Nanobody design against bacteriohemerythrin

Target, bacteriohemerythrin: MQRFAWTEQLQTGVPMIDIQHKELVCAVNDLADAIEQGRGSAAIKQLIAFMKYYAEWHFGNEESCAEKYQCPLAEVNRCAHKQFIEMIEELQQQYRDSQADAAIATQIHGKLADWLVNHIMKIDKQIGQHICAHASG

Starting nanobody, numbered sequentially: QVQLVETGGGLVQPGGSLKLSCAASGSSISDFRLGWYRQAPGKQRELVATMLPNGKSFSEDSVKGRFTISRDNAKNTVYLQMNSLKPEDTAVYYCNAFDFTEPREDYWGQGTQVTVSS

This is the structural model for those sequences.
Amino acid sequence: MQRFAWTEQLQTGVPMIDIQHKELVCAVNDLADAIEQGRGSAAIKQLIAFMKYYAEWHFGNEESCAEKYQCPLAEVNRCAHKQFIEMIEELQQQYRDSQADAAIATQIHGKLADWLVNHIMKIDKQIGQHICAHASG
Amino acid sequence: QVQLVETGGGLVQPGGSLKLSCAASGSSISDFRLGWYRQAPGKQRELVATMLPNGKSFSEDSVKGRFTISRDNAKNTVYLQMNSLKPEDTAVYYCNAFDFTEPREDYWGQGTQVTVSS
């Protein structure tokens, strides 16, 4: 399973957001480790739940910053965050319904990893650029 | 419900060291995201260092290599080891513990003053 390393290309320039993104990358890699090590469904369920709750918390922080600085992408970002949470909730249900199928856990990991990197690169970096340009003025 | 109490702040010369402690009571913080924040006069509170429940830690670039967050789950306590202190590290330091279970709860200490001056 693929692991994601933090790179400077992922930086938004807002220190709080960048640390929270590093923490999310760490959590995605922890999920991959748990699946590959065969740590069992209870551990995998706990890691997915942590990631969902962490993401909701992180999204709230990011949305508050985007609103404070009146970022043009604030609403697009909020909609993307809502869609991500709905996707995770659907995948959690599929995992439960499959009686903890390892293939579903692998699918969840892949969707989380792909979404996170793409979202940072397409939306969060632009929000970070706007915040940095307006925080001094 | 969790209460956090910071100790270990004080006056220190540039280049010196301090170790901050944050004792938690009420519930175990072993599964929480832990953090240290600081606020200098006239500035916004900023993140200094964090630790995830899995024990992995992260620090803000300005303190990287100088400050280390750690925890002792048996004592329900989180620490910040601060080395090579500089005048710009002068601030009130706050302990934070965040419970990611439902309902999500965010706990803060009252803060401890760190002053770095000659």

All structures and effects of sequence changes described here are computed predictions, not measurements.

Problem: What happens on changing the binder's Phe98 to Leu and Phe100 to Leu, both in CDR3?

Solution: Binding is predicted to be greatly impaired. Originally, Phe98 rests against target Trp57, and Phe100 against target Phe50, Tyr53, Tyr54 and Trp57. Two smaller side chains may cover this aromatic patch poorly. The candidate has no reliable pose, so its contacts are unknown, and the starting design remains the parent sequence.

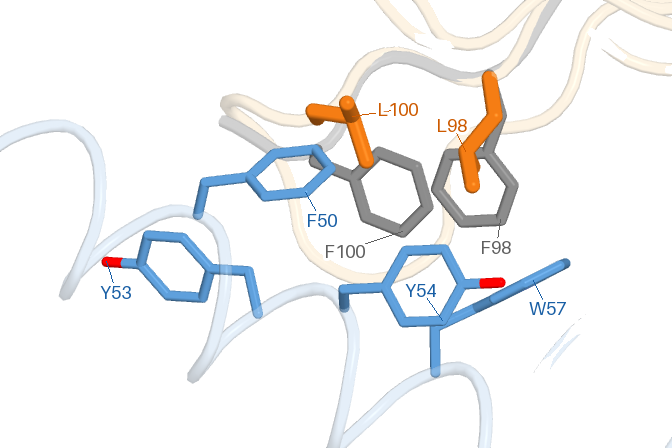
Phe98 to Leu and Phe100 to Leu overlaid on the parent pose near target Phe50, Tyr53, Tyr54 and Trp57, with old side chains gray, new ones orange and target residues blue. Throughout, dashed lines are the polar contacts of just the one model drawn; the text follows the consensus of the predictions, so the two can differ.

Problem: What about Phe100 to Leu with Glu102 to Ile, also in CDR3?

Solution: This pair is predicted to impair binding severely and is dropped. Glu102 has no steady target contact to lose, which casts suspicion on leucine's fit at position 100, though neither replacement is tested alone.

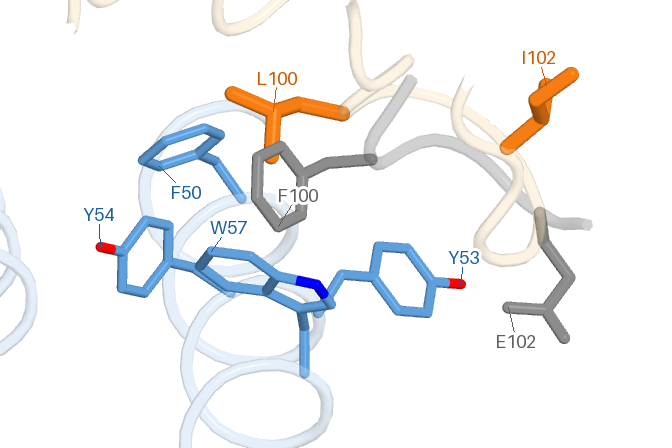
Phe100 to Leu and Glu102 to Ile overlaid near target Phe50, Tyr53, Tyr54 and Trp57.

Problem: How does Arg33 to Tyr in CDR1 fare with Phe98 to Leu?

Solution: Predicted binding is much worse, and the parent sequence stays. Arg33 lies against target Trp57 and forms a salt bridge with target Glu23. Neutral tyrosine cannot supply that charge pairing, a plausible cost.

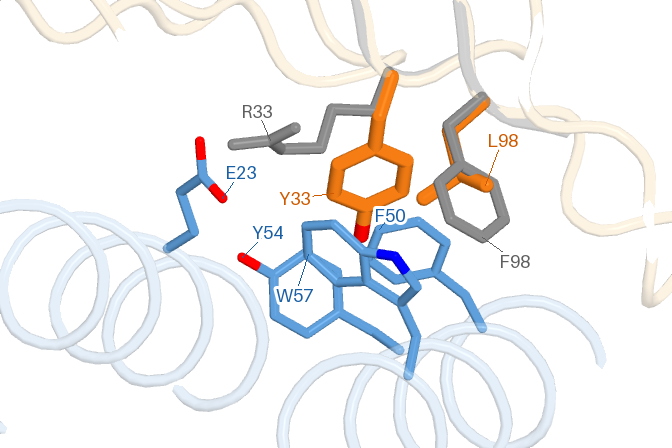
Arg33 to Tyr and Phe98 to Leu overlaid near target Glu23, Phe50, Tyr54 and Trp57.

Problem: What follows from Pro53 to Phe in CDR2 with Phe98 to Ile?

Solution: A large impairment of binding is predicted, so neither is kept. Compact, rigid Pro53 sits against target Phe50. Phenylalanine might crowd that spot, while isoleucine might fit target Trp57 poorly.

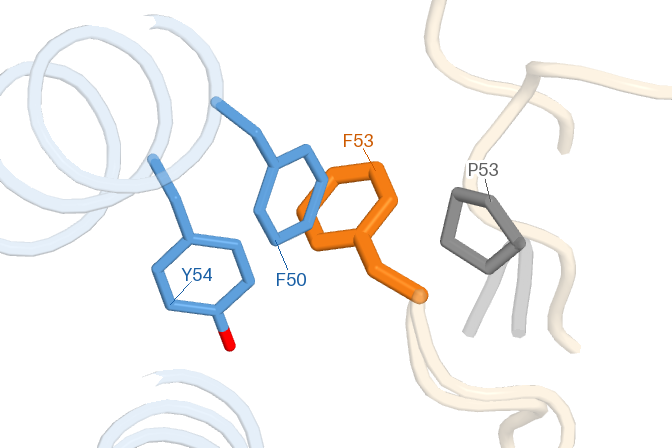
Pro53 to Phe overlaid near target Phe50 and Tyr54.

Problem: What do Leu52 to Phe and Phe58 to Asp do in CDR2?

Solution: They are predicted to impair binding sharply and are discarded. Both original residues touch target Glu23 and Cys26, and Phe58 also reaches target Lys22. Aspartate removes a broad packing surface and could repel Glu23.

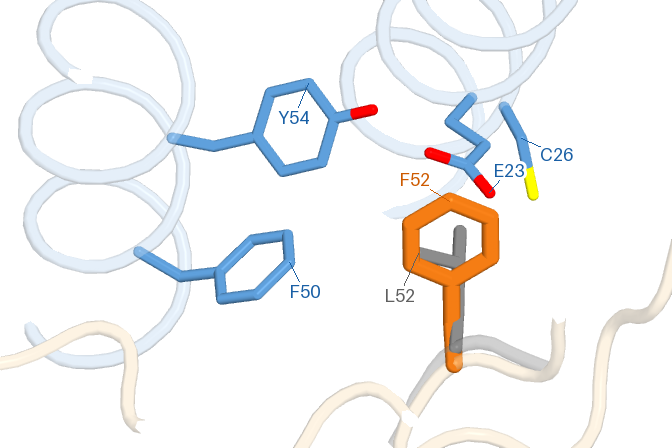
Leu52 to Phe overlaid near target Glu23, Cys26, Phe50 and Tyr54.

Problem: How does Thr50 to Arg in CDR2 combine with Phe100 to Tyr?

Solution: Modelled binding suffers greatly, leaving the parent sequence in place. Thr50 hydrogen-bonds to target Glu23. Arginine offers a complementary charge but may be too long, and tyrosine adds a hydroxyl that the aromatic patch may not accommodate.

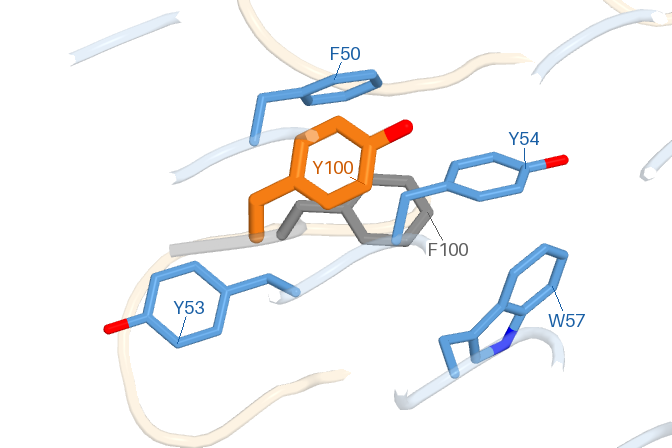
Phe100 to Tyr overlaid near target Phe50, Tyr53, Tyr54 and Trp57.

Problem: What if Leu52 to Phe accompanies Phe98 to Leu?

Solution: The candidate is predicted to bind far less well and is set aside. Exchanging ring and branched side chains preserves hydrophobicity, but a ring at 52 may be too bulky beside target Glu23 and Cys26.

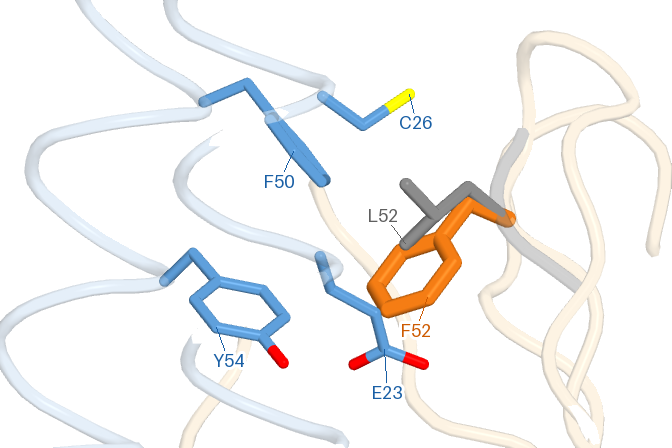
Leu52 to Phe overlaid near target Glu23, Cys26, Phe50 and Tyr54.

Problem: What comes of Lys56 to Arg in CDR2 and Asp99 to Arg in CDR3?

Solution: The pair is predicted to improve binding and joins the parent sequence. Arg56 keeps lysine's contact with target Cys26 and adds a salt bridge to target Asp30, perhaps through its longer reach. Position 99 has no steady target contact before or after. The bridge is the likelier explanation, although the replacements are not separated.

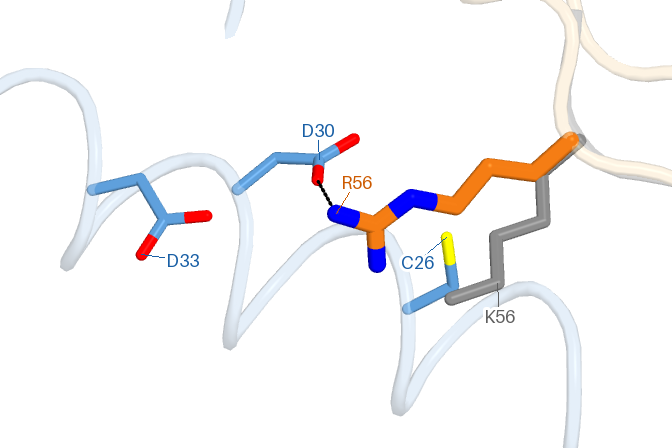
Lys56 to Arg near target Cys26, Asp30 and Asp33.

Problem: What is the effect of Leu52 to Asn and Asn54 to His in CDR2?

Solution: Binding is predicted to weaken greatly, and both are dropped. Asparagine makes the surface facing target Glu23 and Cys26 more polar, while histidine may fail to reproduce Asn54's hydrogen bond to target Asp30.

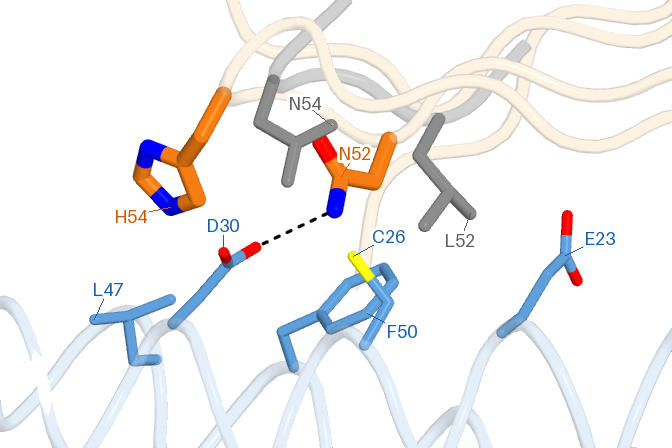
Leu52 to Asn and Asn54 to His near target Glu23, Cys26, Asp30, Leu47 and Phe50.

Problem: And Leu52 to Asn with Phe98 to Tyr?

Solution: This too is predicted to impair binding heavily, so the parent sequence stands. Losing leucine's nonpolar packing is again a possible cause, as is an added hydroxyl near target Trp57.

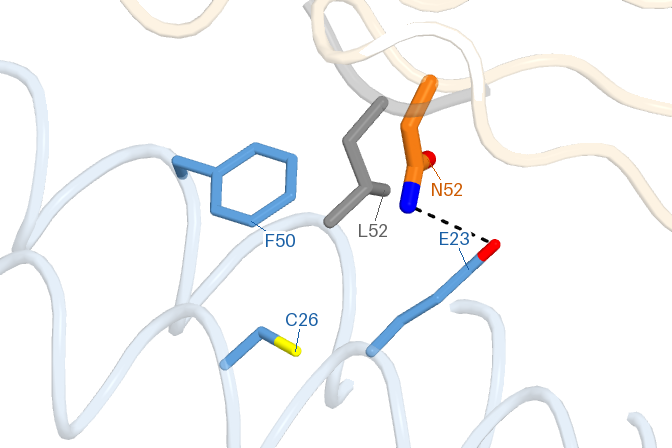
Leu52 to Asn near target Glu23, Cys26 and Phe50.

Problem: How do Thr50 to Asn and, in CDR3, Arg104 to Ala fare?

Solution: A steep loss of binding is predicted, and neither carries forward. Arg104 leans on target Trp57 in the current parent sequence, a contact alanine is probably too short to make. Asparagine may misplace the hydrogen bond to target Glu23.

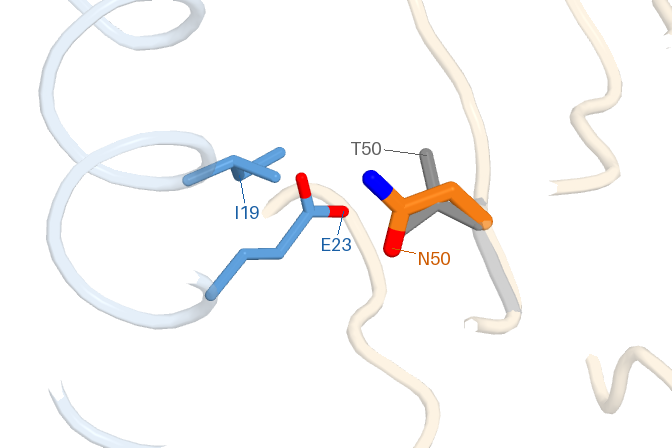
Thr50 to Asn overlaid near target Ile19 and Glu23.

Problem: What happens when Thr50 to Asn is paired with Leu52 to Arg?

Solution: Predicted binding falls far below that of the parent sequence, which is retained. Both original residues contact target Glu23. Arginine's favorable charge may not compensate for disturbing their fit.

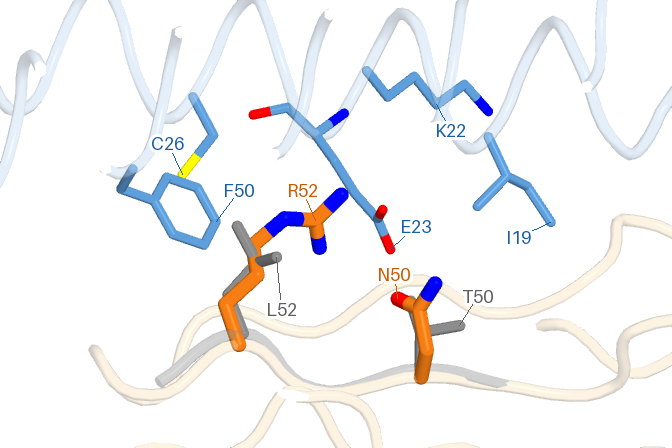
Thr50 to Asn and Leu52 to Arg overlaid near target Ile19, Lys22, Glu23, Cys26 and Phe50.

Problem: What results from Phe98 to Leu with Glu102 to Pro?

Solution: Binding is predicted to improve greatly, and this candidate becomes the parent sequence. Leu98 still meets target Trp57. Glu102 has by now settled against target Tyr53, and proline keeps that contact. Unchanged partners do not explain the gain, though proline may stiffen CDR3 helpfully. Leu98 is evidently acceptable here, so its earlier losses may reflect the accompanying replacements or the older parent sequence.

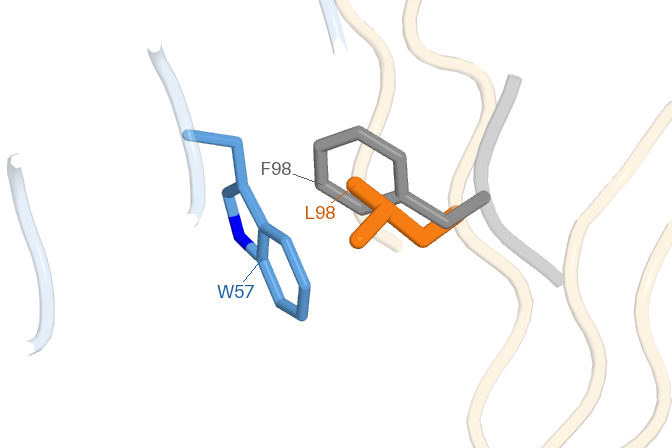
Phe98 to Leu beside target Trp57.

Problem: What about Pro53 to Ala and Phe100 to Asn?

Solution: These are predicted to impair binding drastically and are not adopted. Both original residues contact target Phe50. Alanine loosens the backbone, and small, polar asparagine probably covers the aromatic patch poorly.

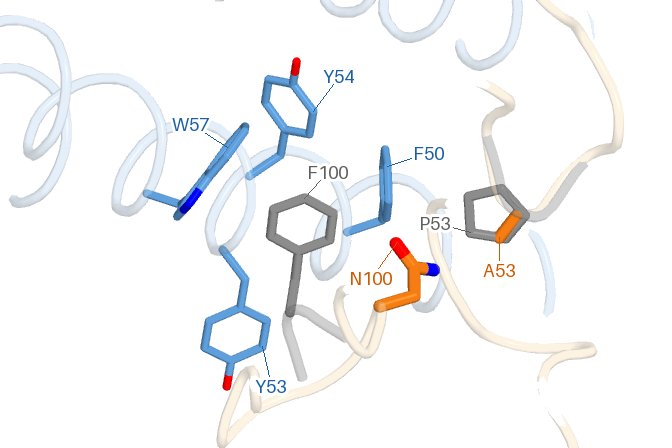
Pro53 to Ala and Phe100 to Asn overlaid near target Phe50, Tyr53, Tyr54 and Trp57.

Problem: How does the binder respond to Arg33 to Ala with Phe100 to Tyr?

Solution: Its predicted binding is far poorer, so the parent sequence is unchanged. Alanine gives up the salt bridge to target Glu23 and probably the packing on target Trp57. Tyrosine's share of the loss is unknown.

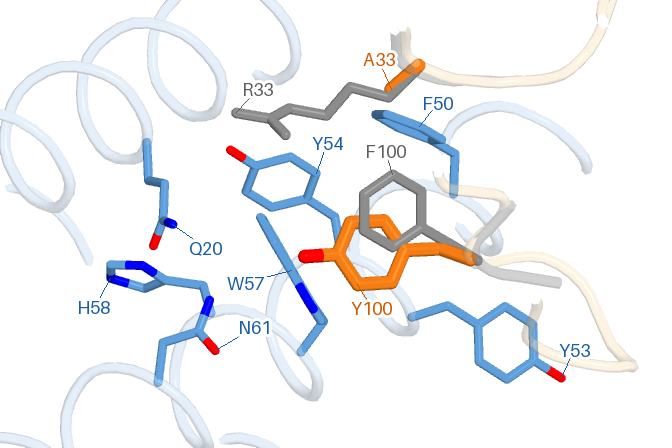
Arg33 to Ala and Phe100 to Tyr overlaid near target residues including Phe50, Tyr53, Tyr54 and Trp57.

Problem: What do Leu52 to Phe and, in CDR3, Thr101 to Asn bring?

Solution: They are predicted to impair binding strongly and are left behind. Leu52 now rests on target Glu23, while Thr101 only grazes target Tyr53. Another loss involving Phe52 suggests limited room there, without isolating it.

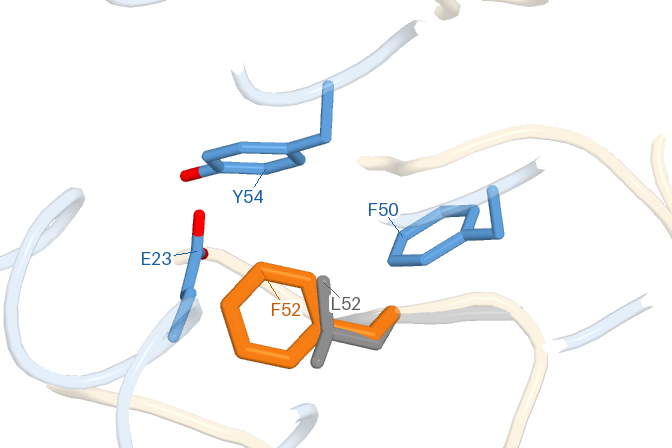
Leu52 to Phe overlaid near target Glu23, Phe50 and Tyr54.

Problem: What follows from Arg33 to Glu and Phe58 to Trp?

Solution: Much weaker binding is predicted, and both are discarded. Glutamate would turn attraction to target Glu23 into repulsion. Tryptophan may also be too large for Phe58's place against target Lys22, Glu23 and Cys26.

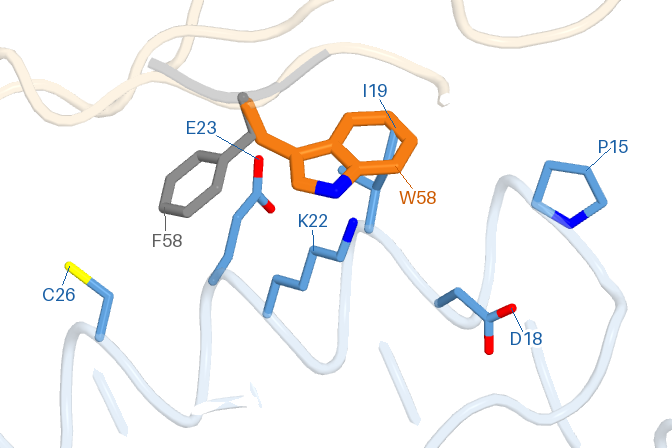
Phe58 to Trp overlaid near target residues including Ile19, Lys22, Glu23 and Cys26.

Problem: How does Ser59 to Arg in CDR2 combine with Phe100 to Ile?

Solution: The combination is predicted to improve binding and is kept. Arg59, like serine, only brushes target Ile19. Ile100 retains contact with target Phe50, Tyr53, Tyr54 and Trp57, so a ring is not essential here. Elsewhere, binder Thr101 now packs against target Phe50, binder Arg104 hydrogen-bonds to the backbone of target Tyr53, and binder Lys64 no longer sits near the like-charged target Lys22. These shifts may explain the gain, but neither replacement can take sole credit.

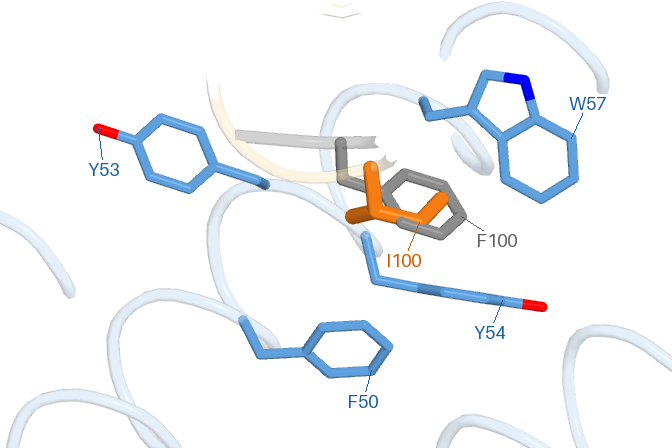
Phe100 to Ile near target Phe50, Tyr53, Tyr54 and Trp57.

That candidate is the best overall, with a confidently modelled interface and much better predicted binding than the start. It carries Lys56 to Arg, Ser59 to Arg, Phe98 to Leu, Asp99 to Arg, Phe100 to Ile and Glu102 to Pro.

Final nanobody: QVQLVETGGGLVQPGGSLKLSCAASGSSISDFRLGWYRQAPGKQRELVATMLPNGRSFREDSVKGRFTISRDNAKNTVYLQMNSLKPEDTAVYYCNALRITPPREDYWGQGTQVTVSS

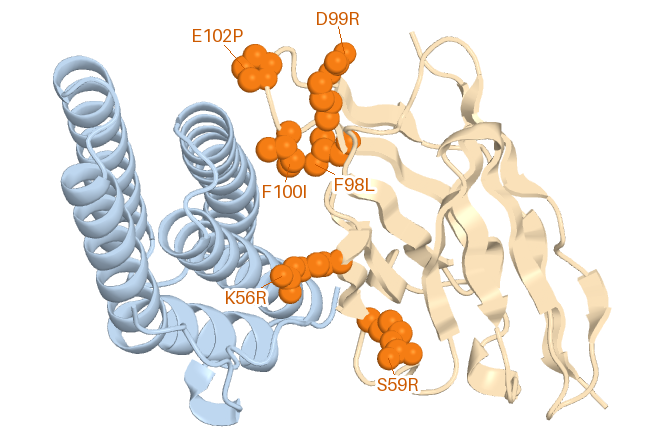
The final complex, with the target pale blue, the binder pale orange and side chains differing from the start as orange spheres.

The predictions favor nonpolar cover for the target's helical aromatic patch of Phe50, Tyr53, Tyr54 and Trp57. The binder's Pro53, Leu98, Ile100 and Pro102 supply it, supported by Thr101 and Arg104. They also favor complementary partners for two target acids: Arg33 and Thr50 for Glu23, and Asn54 and Arg56 for Asp30. Binder Leu52 and Phe58 add hydrophobic packing around target Glu23 and Cys26.

Every replacement came in a pair, and none of the losing candidates gives a reliable pose, so the cautions are inferences. The predictions argue against removing the positive charge at binder position 33, replacing Thr50 or Pro53, putting bulky or polar residues at 52, putting aspartate or tryptophan at 58, and putting leucine, tyrosine or asparagine at 100.